Target, a cupin from Bacillaceae: MEIKSLSEYQEFSETSFKKQIIFQKQESVVFKLNFMPGQALPLHKHPGTQVYLLVLEGVGEVQLEEEKKKVTTGDVIHVDGDELFAFANTGDTKTSLYVFLNKIPDERYAKNI

Starting binder, a nanobody: QVQLVESGGGLVQAGGSLRLACIASGRGFDLYTVAWFRQAPGKEREFVAAIRGWTDKTYYGESVKGRFTISRDNAKNTVYLQMNRLKPEDTAVYFCAADPAGGYYPDRPENYEFWGQGTQVTVSS

Predicted starting complex, target first:
Amino acid sequence: MEIKSLSEYQEFSETSFKKQIIFQKQESVVFKLNFMPGQALPLHKHPGTQVYLLVLEGVGEVQLEEEKKKVTTGDVIHVDGDELFAFANTGDTKTSLYVFLNKIPDERYAKNI
Amino acid sequence: QVQLVESGGGLVQAGGSLRLACIASGRGFDLYTVAWFRQAPGKEREFVAAIRGWTDKTYYGESVKGRFTISRDNAKNTVYLQMNRLKPEDTAVYFCAADPAGGYYPDRPENYEFWGQGTQVTVSS
């Protein structure tokens, strides 16, 4: 059993957003993204994964392919890893995201028995 | 990735105007922070102006405030620098730069991943 406090994952940088790994397992990773105002996670993909994000603090905007939406503290976001995704802290305060990347297990585990 | 091409440089008399354009190839240019920097011979690179991705918030160097205006036209993947009341000290090579991640301080050249080739601006007395 591993227990960690998000208060220990408060690294921010004036140069770029910060990524801090919380848990790393064979088929999944959990990390925190920390954004000062104006910082952004550029358009990217995570092929073969499912991405779940929680806005822990602050506000921002997400882009999925060509569509933008505003998000705020408490919002939960799902993104298919084969789609282009971007996020920016569009507010005046710090924003933090809790991110879970889930890779689909080996095909054997996805089949009916 | 992103390729940046500057245009609109040239020779102009003091007190005149020029409009620079930074044209981007590639996806997501509207999301990038874009800046203009300039470098005169024998001098260090100087921050001129920036426009934030997503919000279009603008920033200006002290030497150009009130004279230069940065703007963005996302339909054309272009960022403009309108330069008015030009002075001989504005003579430099002007570079366009883009930062996908958006550093907190937009006036720091080390935050910019993509750079154009530069365009010469010469202001005669």
């Amino acid at each position: 059993m591993e227990i960690k406090s998000l208060s220990e994952y408060q690294e921010f940088s004036e140069t770029s957003f910060k990524k801090q790994i919380i848990f790393q397992k064979q088929e999944s990773v959990v990390f925190k993204l920390n954004f000062m105002p104006g910082q952004a996670l550029p358009l990217h993909k995570h092929p073969g994964t499912q991405v779940y994000l929680l806005v822990l603090e602050g506000v921002g905007e997400v882009q999925l392919e060509e569509e933008k939406k505003k998000v705020t503290t408490g919002d939960v976001i799902h993104v298919d890893g084969d789609e282009l995704f971007a996020f920016a802290n569009t507010g005046d305060t710090k924003t933090s995201l809790y991110v879970f990347l889930n890779k689909i297990p080996d095909e054997r585990y996805a089949k009916n028995i | 990735q992103v390729q940046l091409v500057e245009s609109g440089g040239g020779l102009v008399q003091a007190g005149g105007s020029l409009r620079l354009a930074c044209i981007a190839s590639g996806r997501g240019f509207d999301l990038y922070t874009v800046a203009w920097f300039r470098q005169a011979p024998g001098k260090e690179r100087e921050f001129v102006a920036a426009i934030r991705g997503w919000t279009d918030k603008t920033y200006y160097g002290e030497s150009v405030k009130g004279r230069f205006t940065i703007s963005r036209d996302n339909a054309k993947n272009t960022v403009y620098l309108q330069m008015n009341r030009l002075k001989p000290e504005d003579t430099a090579v002007y570079f366009c730069a883009a930062d996908p991640a958006g550093g907190y301080y937009p006036d720091r050249p080390e935050n910019y991943e993509f750079w154009g080739q530069g365009t010469q601006v010469t202001v005669s007395s």

The site spans the target's strands around Gly38–Ala40, Glu61–Gln63 and Ala86–Ala88, plus neighboring loops. At the start, the binder's CDR1 lies by target Leu43, Gln63 and Leu84, CDR2 sets Trp54 against the strands, and CDR3 runs from target Pro42 to Glu14. Numbering is sequential along each chain, not Kabat or IMGT. All structures and rankings here are computed predictions, not measurements.

Start with L31I in CDR1, where the leucine rests against target Leu43 and Gln63. This mutant ranks worse than the starting design. Isoleucine keeps Leu43 but loses Gln63, probably because branching closer to the backbone puts the same bulk in a different place.

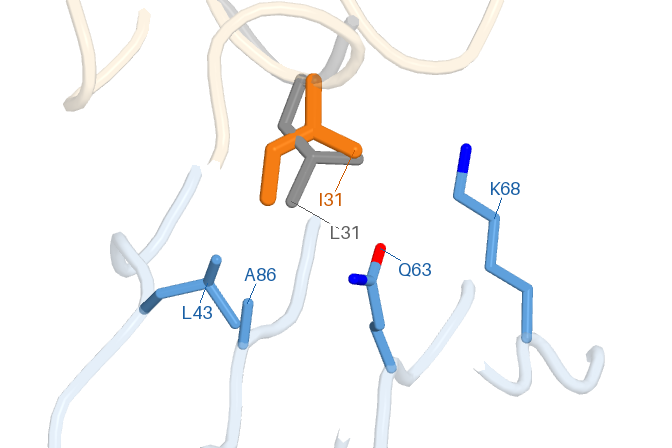
L31I near target Leu43 and Gln63, with the old side chain gray, the new one orange and target residues blue. Only one of the repeated predictions is pictured each time, with dashes for its possible hydrogen bonds; only those that persist from model to model count as bonds in the text.

A101Y replaces a CDR3 alanine that touches target Phe17 and forms a backbone-to-backbone hydrogen bond with target Ala40. It ranks far better and becomes the best design so far. Tyrosine keeps both interactions and adds target Ser16 and Pro42. Aromatic rings sit well against proline and phenylalanine, and covering that surface seems to outweigh the loss of binder Tyr105's hydrogen bond to target Glu14.

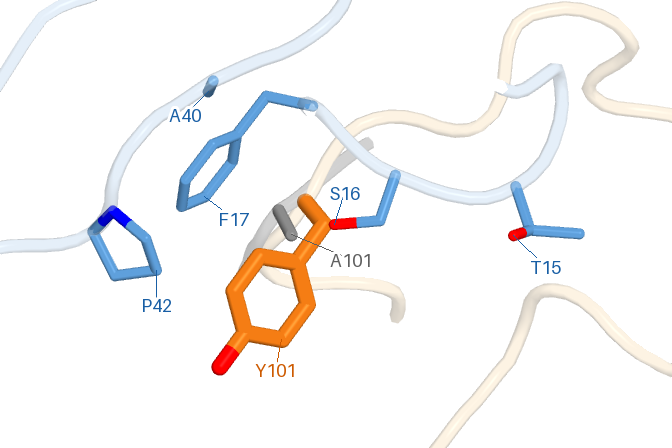
A101Y with target Ser16, Phe17, Ala40 and Pro42.

In that design, CDR3's Arg108 forms a salt bridge with target Glu14. Substituting it with R108K gives a worse ranking. Lysine keeps the charge but holds no steady target contact, so arginine's longer reach and forked hydrogen-bonding tip are likely what maintain the bridge.

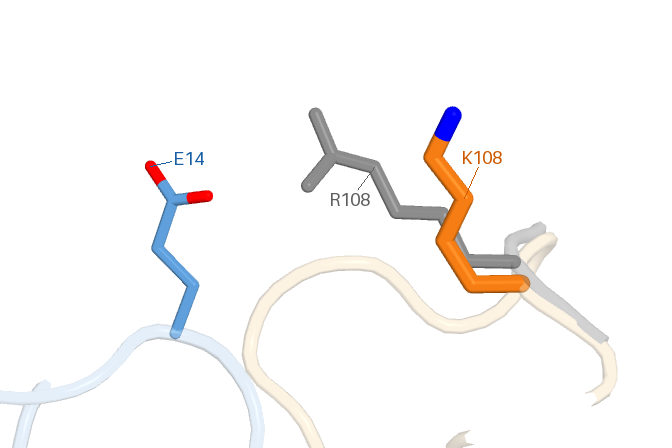
R108K with target Glu14.

P109E changes the neighboring proline, which has no lasting contact with the target. The mutant ranks better, and Glu109 is carried forward. The glutamate stays clear of the target too, so contacts don't explain the gain. An effect on the loop's conformation is possible.

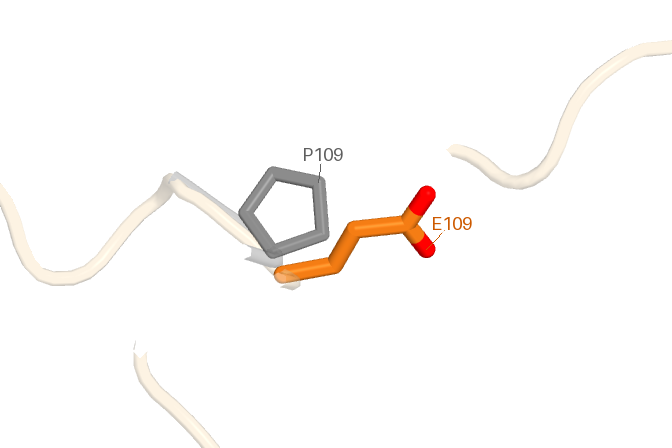
P109E, with no target residue close enough to draw.

Y104F removes the hydroxyl from a CDR3 tyrosine that lies against target Glu14, Met36 and Pro37 and hydrogen bonds to Glu14, backbone to backbone. The result ranks worse. Phenylalanine keeps all of these interactions, leaving the drop unexplained, though a polar tip may suit this spot better than a bare ring.

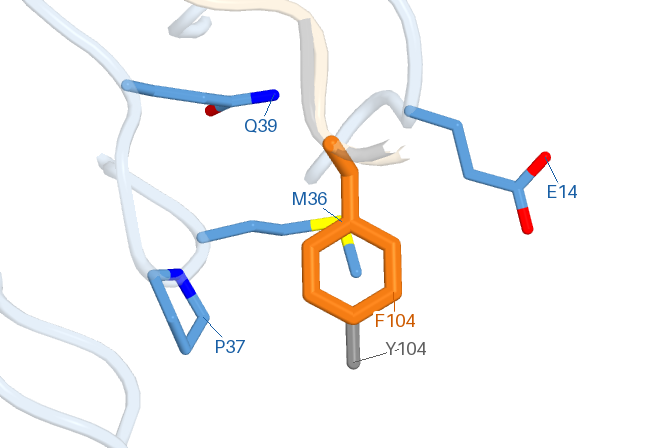
Y104F with target Glu14, Met36 and Pro37.

Next door, the binder's Gly103 only grazes target Glu14 and Thr15. G103S ranks below the best design so far, even though serine settles against Thr15. The loop may need a backbone shape that glycine adopts more easily.

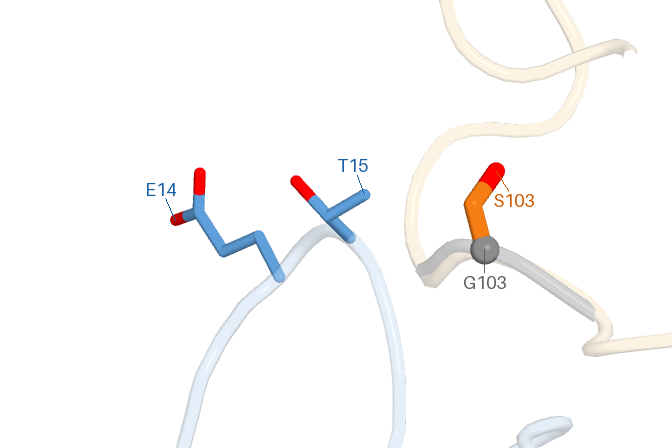
G103S with target Glu14 and Thr15.

R27F replaces a CDR1 arginine that, in the best design so far, leans on target Leu84. This one ranks worse. Phenylalanine might seem a natural partner for leucine, but it finds no stable contact. Arginine's flexible chain probably reaches where a rigid ring cannot, and its charge may suit the nearby target Glu65 and Glu66, with which it paired in the starting design.

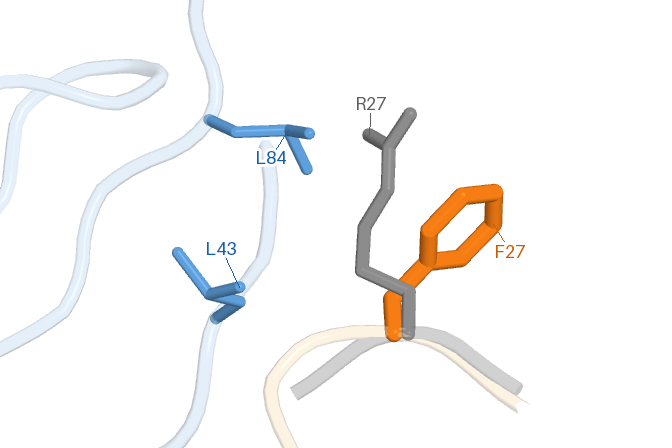
R27F with target Leu43 and Leu84.

Y101A restores the original alanine in place of the tyrosine that covers target Ser16, Phe17 and Pro42. The mutant ranks far worse. Phe17 and the backbone bond to target Ala40 remain, while Ser16 and Pro42 are lost. That supports the ring's extra coverage as the source of the earlier gain.

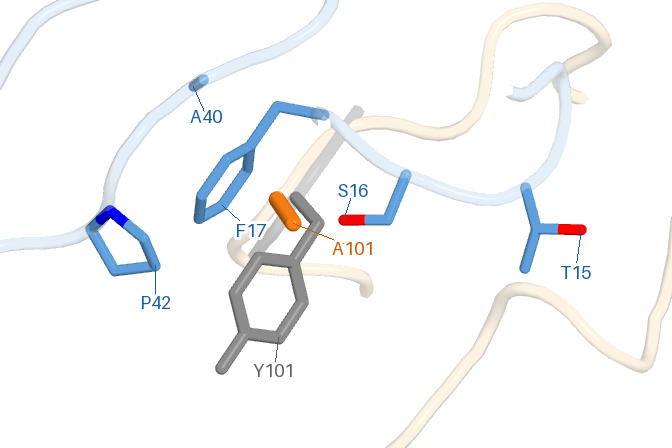
Y101A with target Ser16, Phe17, Ala40 and Pro42.

Y101K puts a long, charged side chain on that same patch, and it ranks worse than tyrosine. Lysine reaches target Phe17 and Pro42 and preserves the bond to Ala40, but misses Ser16. Its hydrocarbon stem probably stands in for part of the ring, which would explain why it costs less than alanine.

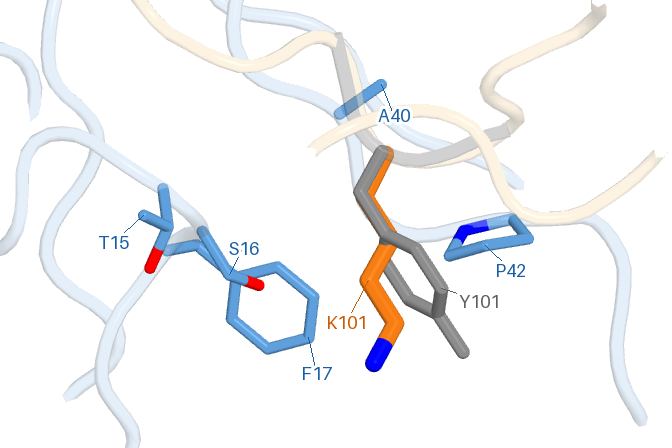
Y101K with target Ser16, Phe17, Ala40 and Pro42.

Back in CDR1, L31Y enlarges the leucine that sits against target Leu43 and Gln63. The ranking gets worse. Tyrosine retains both partners, reaches target Lys68 and hydrogen bonds to Gln63, so the drop is not a matter of missing contacts. The ring may fit awkwardly here.

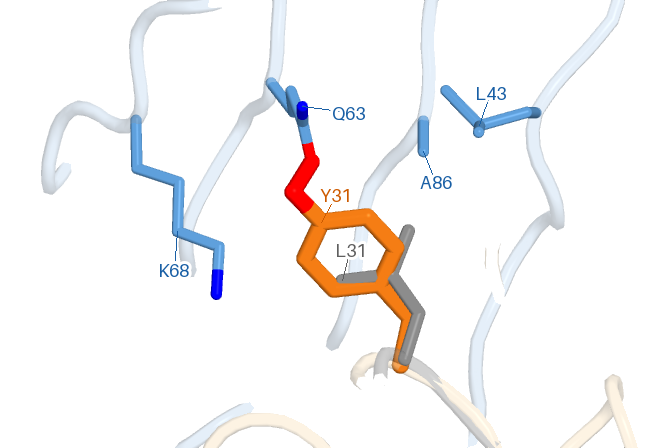
L31Y with target Leu43, Gln63 and Lys68.

Y101I and G102K come together, replacing the tyrosine on target Ser16, Phe17 and Pro42 and a glycine that just brushes target Gly38 and Gln39. The pair ranks far worse. Isoleucine keeps Phe17, Pro42 and the Ala40 backbone bond, lysine lies against target Thr15 and Ser16, and binder Tyr105 regains its hydrogen bond to target Glu14. Losing the ring plausibly contributes, given the other substitutions at 101, but the lysine's share can't be separated.

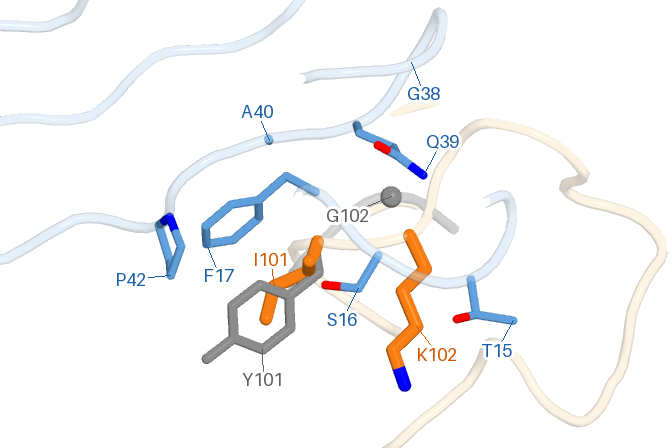
Y101I and G102K with target Thr15, Ser16, Phe17 and Pro42.

R27S with G28I changes the CDR1 arginine on target Leu84 and a glycine at the fringe of target Leu43. This mutant ranks worse. Isoleucine now presses against Leu43, but serine has no steady partner, and binder Tyr101 slips off target Ser16. The new contact apparently fails to offset the losses, though either substitution could be responsible.

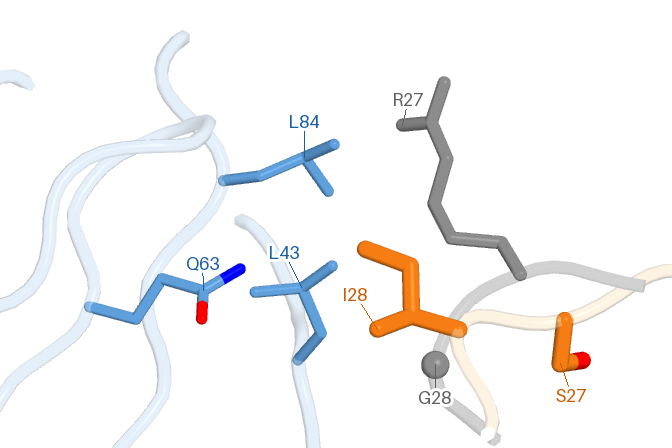
R27S and G28I with target Leu43 and Leu84.

L31F offers target Leu43 and Gln63 a plain aromatic ring in place of leucine. It comes out ranked worse. Phenylalanine touches both and adds target Lys68, while binder Pro100 loses target Pro42. Since tyrosine also fell short, ring bulk looks like a poor match here, and in this case it may nudge CDR3 out of place.

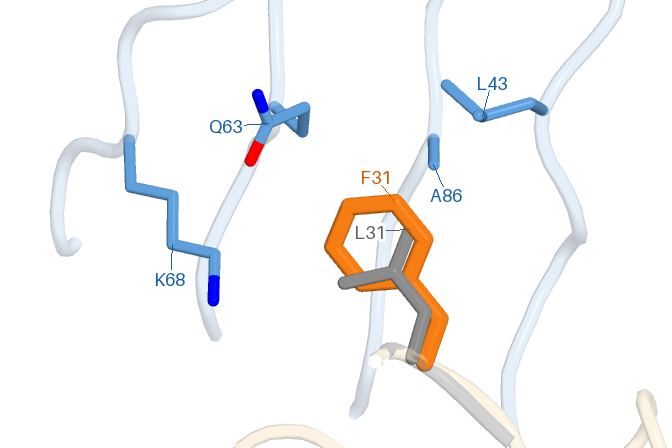
L31F with target Leu43, Gln63 and Lys68.

R52S and P100S alter a CDR2 arginine touching target Gly38 and the CDR3 proline touching target Pro42. Together they rank far worse, and the binder can no longer be placed reliably on the target. Serine is shorter than arginine and lacks proline's backbone rigidity, so lost packing or a looser loop could be the cause. The two effects can't be told apart.

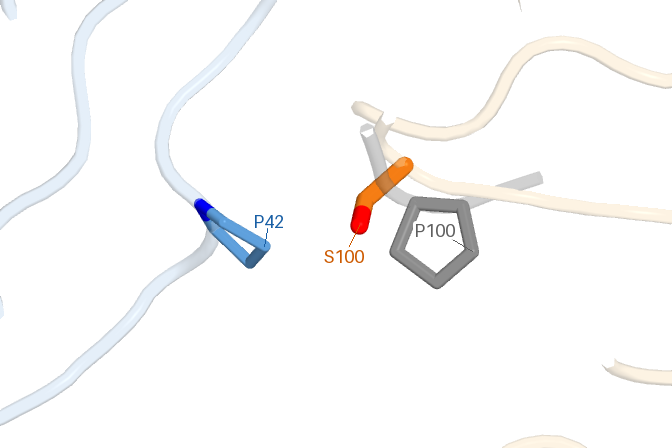
P100S with target Pro42, the mutant overlaid on the earlier design's pose.

Y104D swaps the ring that rests on target Glu14, Met36 and Pro37 for a short acid. The mutant ranks far worse, and its predicted binding geometry is too uncertain to read contacts from. Aspartate probably leaves the nonpolar methionine and proline uncovered while bringing a negative charge close to Glu14.

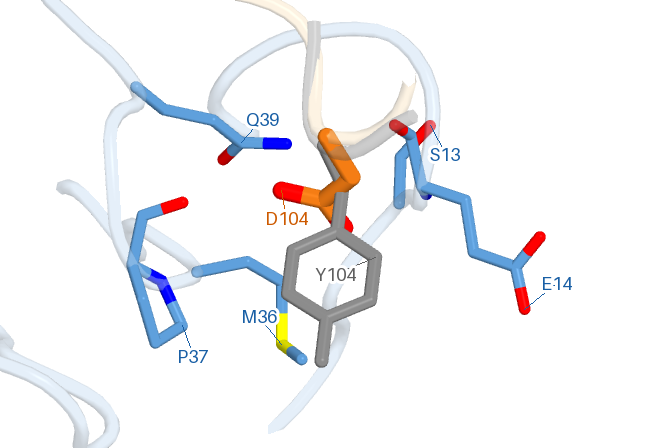
Y104D with target Glu14, Met36 and Pro37.

D56G and G102Q change a CDR2 aspartate with no steady target partner and the CDR3 glycine that skims target Gly38 and Gln39. This combination ranks better, and both substitutions join the best design so far. Glutamine hydrogen bonds to the backbone of target Gly38 and lies along Gln39 and Ala40, while binder Arg52 gives up its contact with Gly38. Gly56 stays off the target. An amide meeting exposed backbone is a plausible explanation, but neither substitution is tested alone.

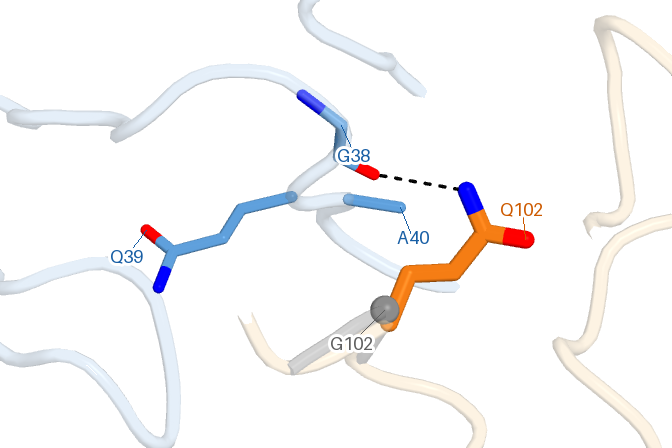
G102Q with target Gly38, Gln39 and Ala40.

R27K and R108I replace the arginine now resting on target Leu43 and Leu84 and the one bridging to target Glu14. The mutant ranks far worse, with no trustworthy placement on the target. Isoleucine cannot form the salt bridge, and lysine may not reproduce arginine's packing. Earlier single substitutions at each position also hurt, so both may contribute.

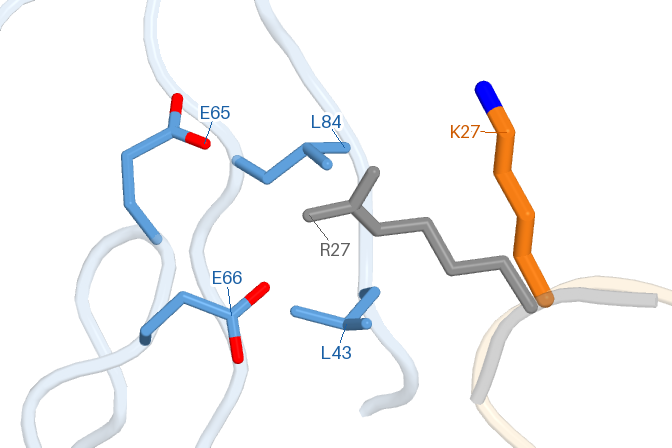
R27K with target Leu43, Glu65, Glu66 and Leu84, the mutant overlaid on the earlier design's pose.

The best design overall carries D56G, A101Y, G102Q and P109E. It ranks far better than the start, and its interface is predicted with confidence.

Final sequence: QVQLVESGGGLVQAGGSLRLACIASGRGFDLYTVAWFRQAPGKEREFVAAIRGWTGKTYYGESVKGRFTISRDNAKNTVYLQMNRLKPEDTAVYFCAADPYQGYYPDREENYEFWGQGTQVTVSS

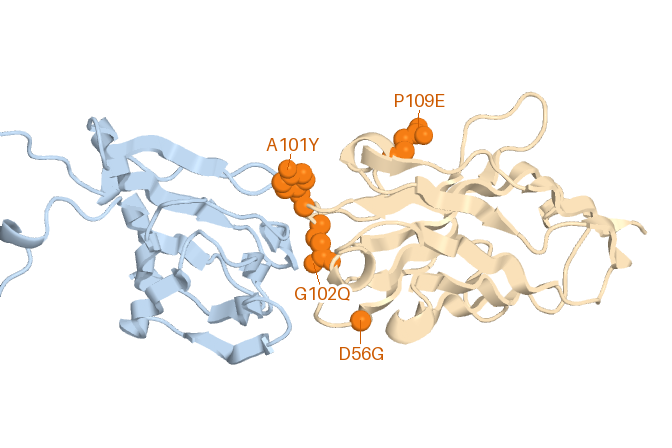
The final complex, with the target pale blue, the binder pale orange and side chains that differ from the start as orange spheres.

For this target, the predictions most clearly favor tyrosine at binder position 101, covering target Ser16, Phe17 and Pro42 while its backbone bonds to Ala40. Elsewhere in CDR3, they favor glycine at 103, tyrosine at 104 against target Met36 and Pro37, and arginine at 108 to reach target Glu14. Gln102, which bonds to the target's backbone, is favored together with Gly56, and Glu109 helps without touching the target.

In CDR1, the preference is for arginine at 27 and leucine at 31, around target Leu43, Gln63 and Leu84. Binder Trp54 covers a broad strand surface including target Glu61–Gln63 and Ala86–Ala88, and Thr55 meets target Thr90, but neither is varied, so their importance is inferred from contacts alone.

The predictions argue against shrinking 101, putting an acid at 104, placing rings at 27 or 31, and changing Arg52 and Pro100 together to serine. They also give reason for care with seemingly safe substitutions: leucine to isoleucine, arginine to lysine and tyrosine to phenylalanine each rank worse where tried, as do several mutants that add contacts.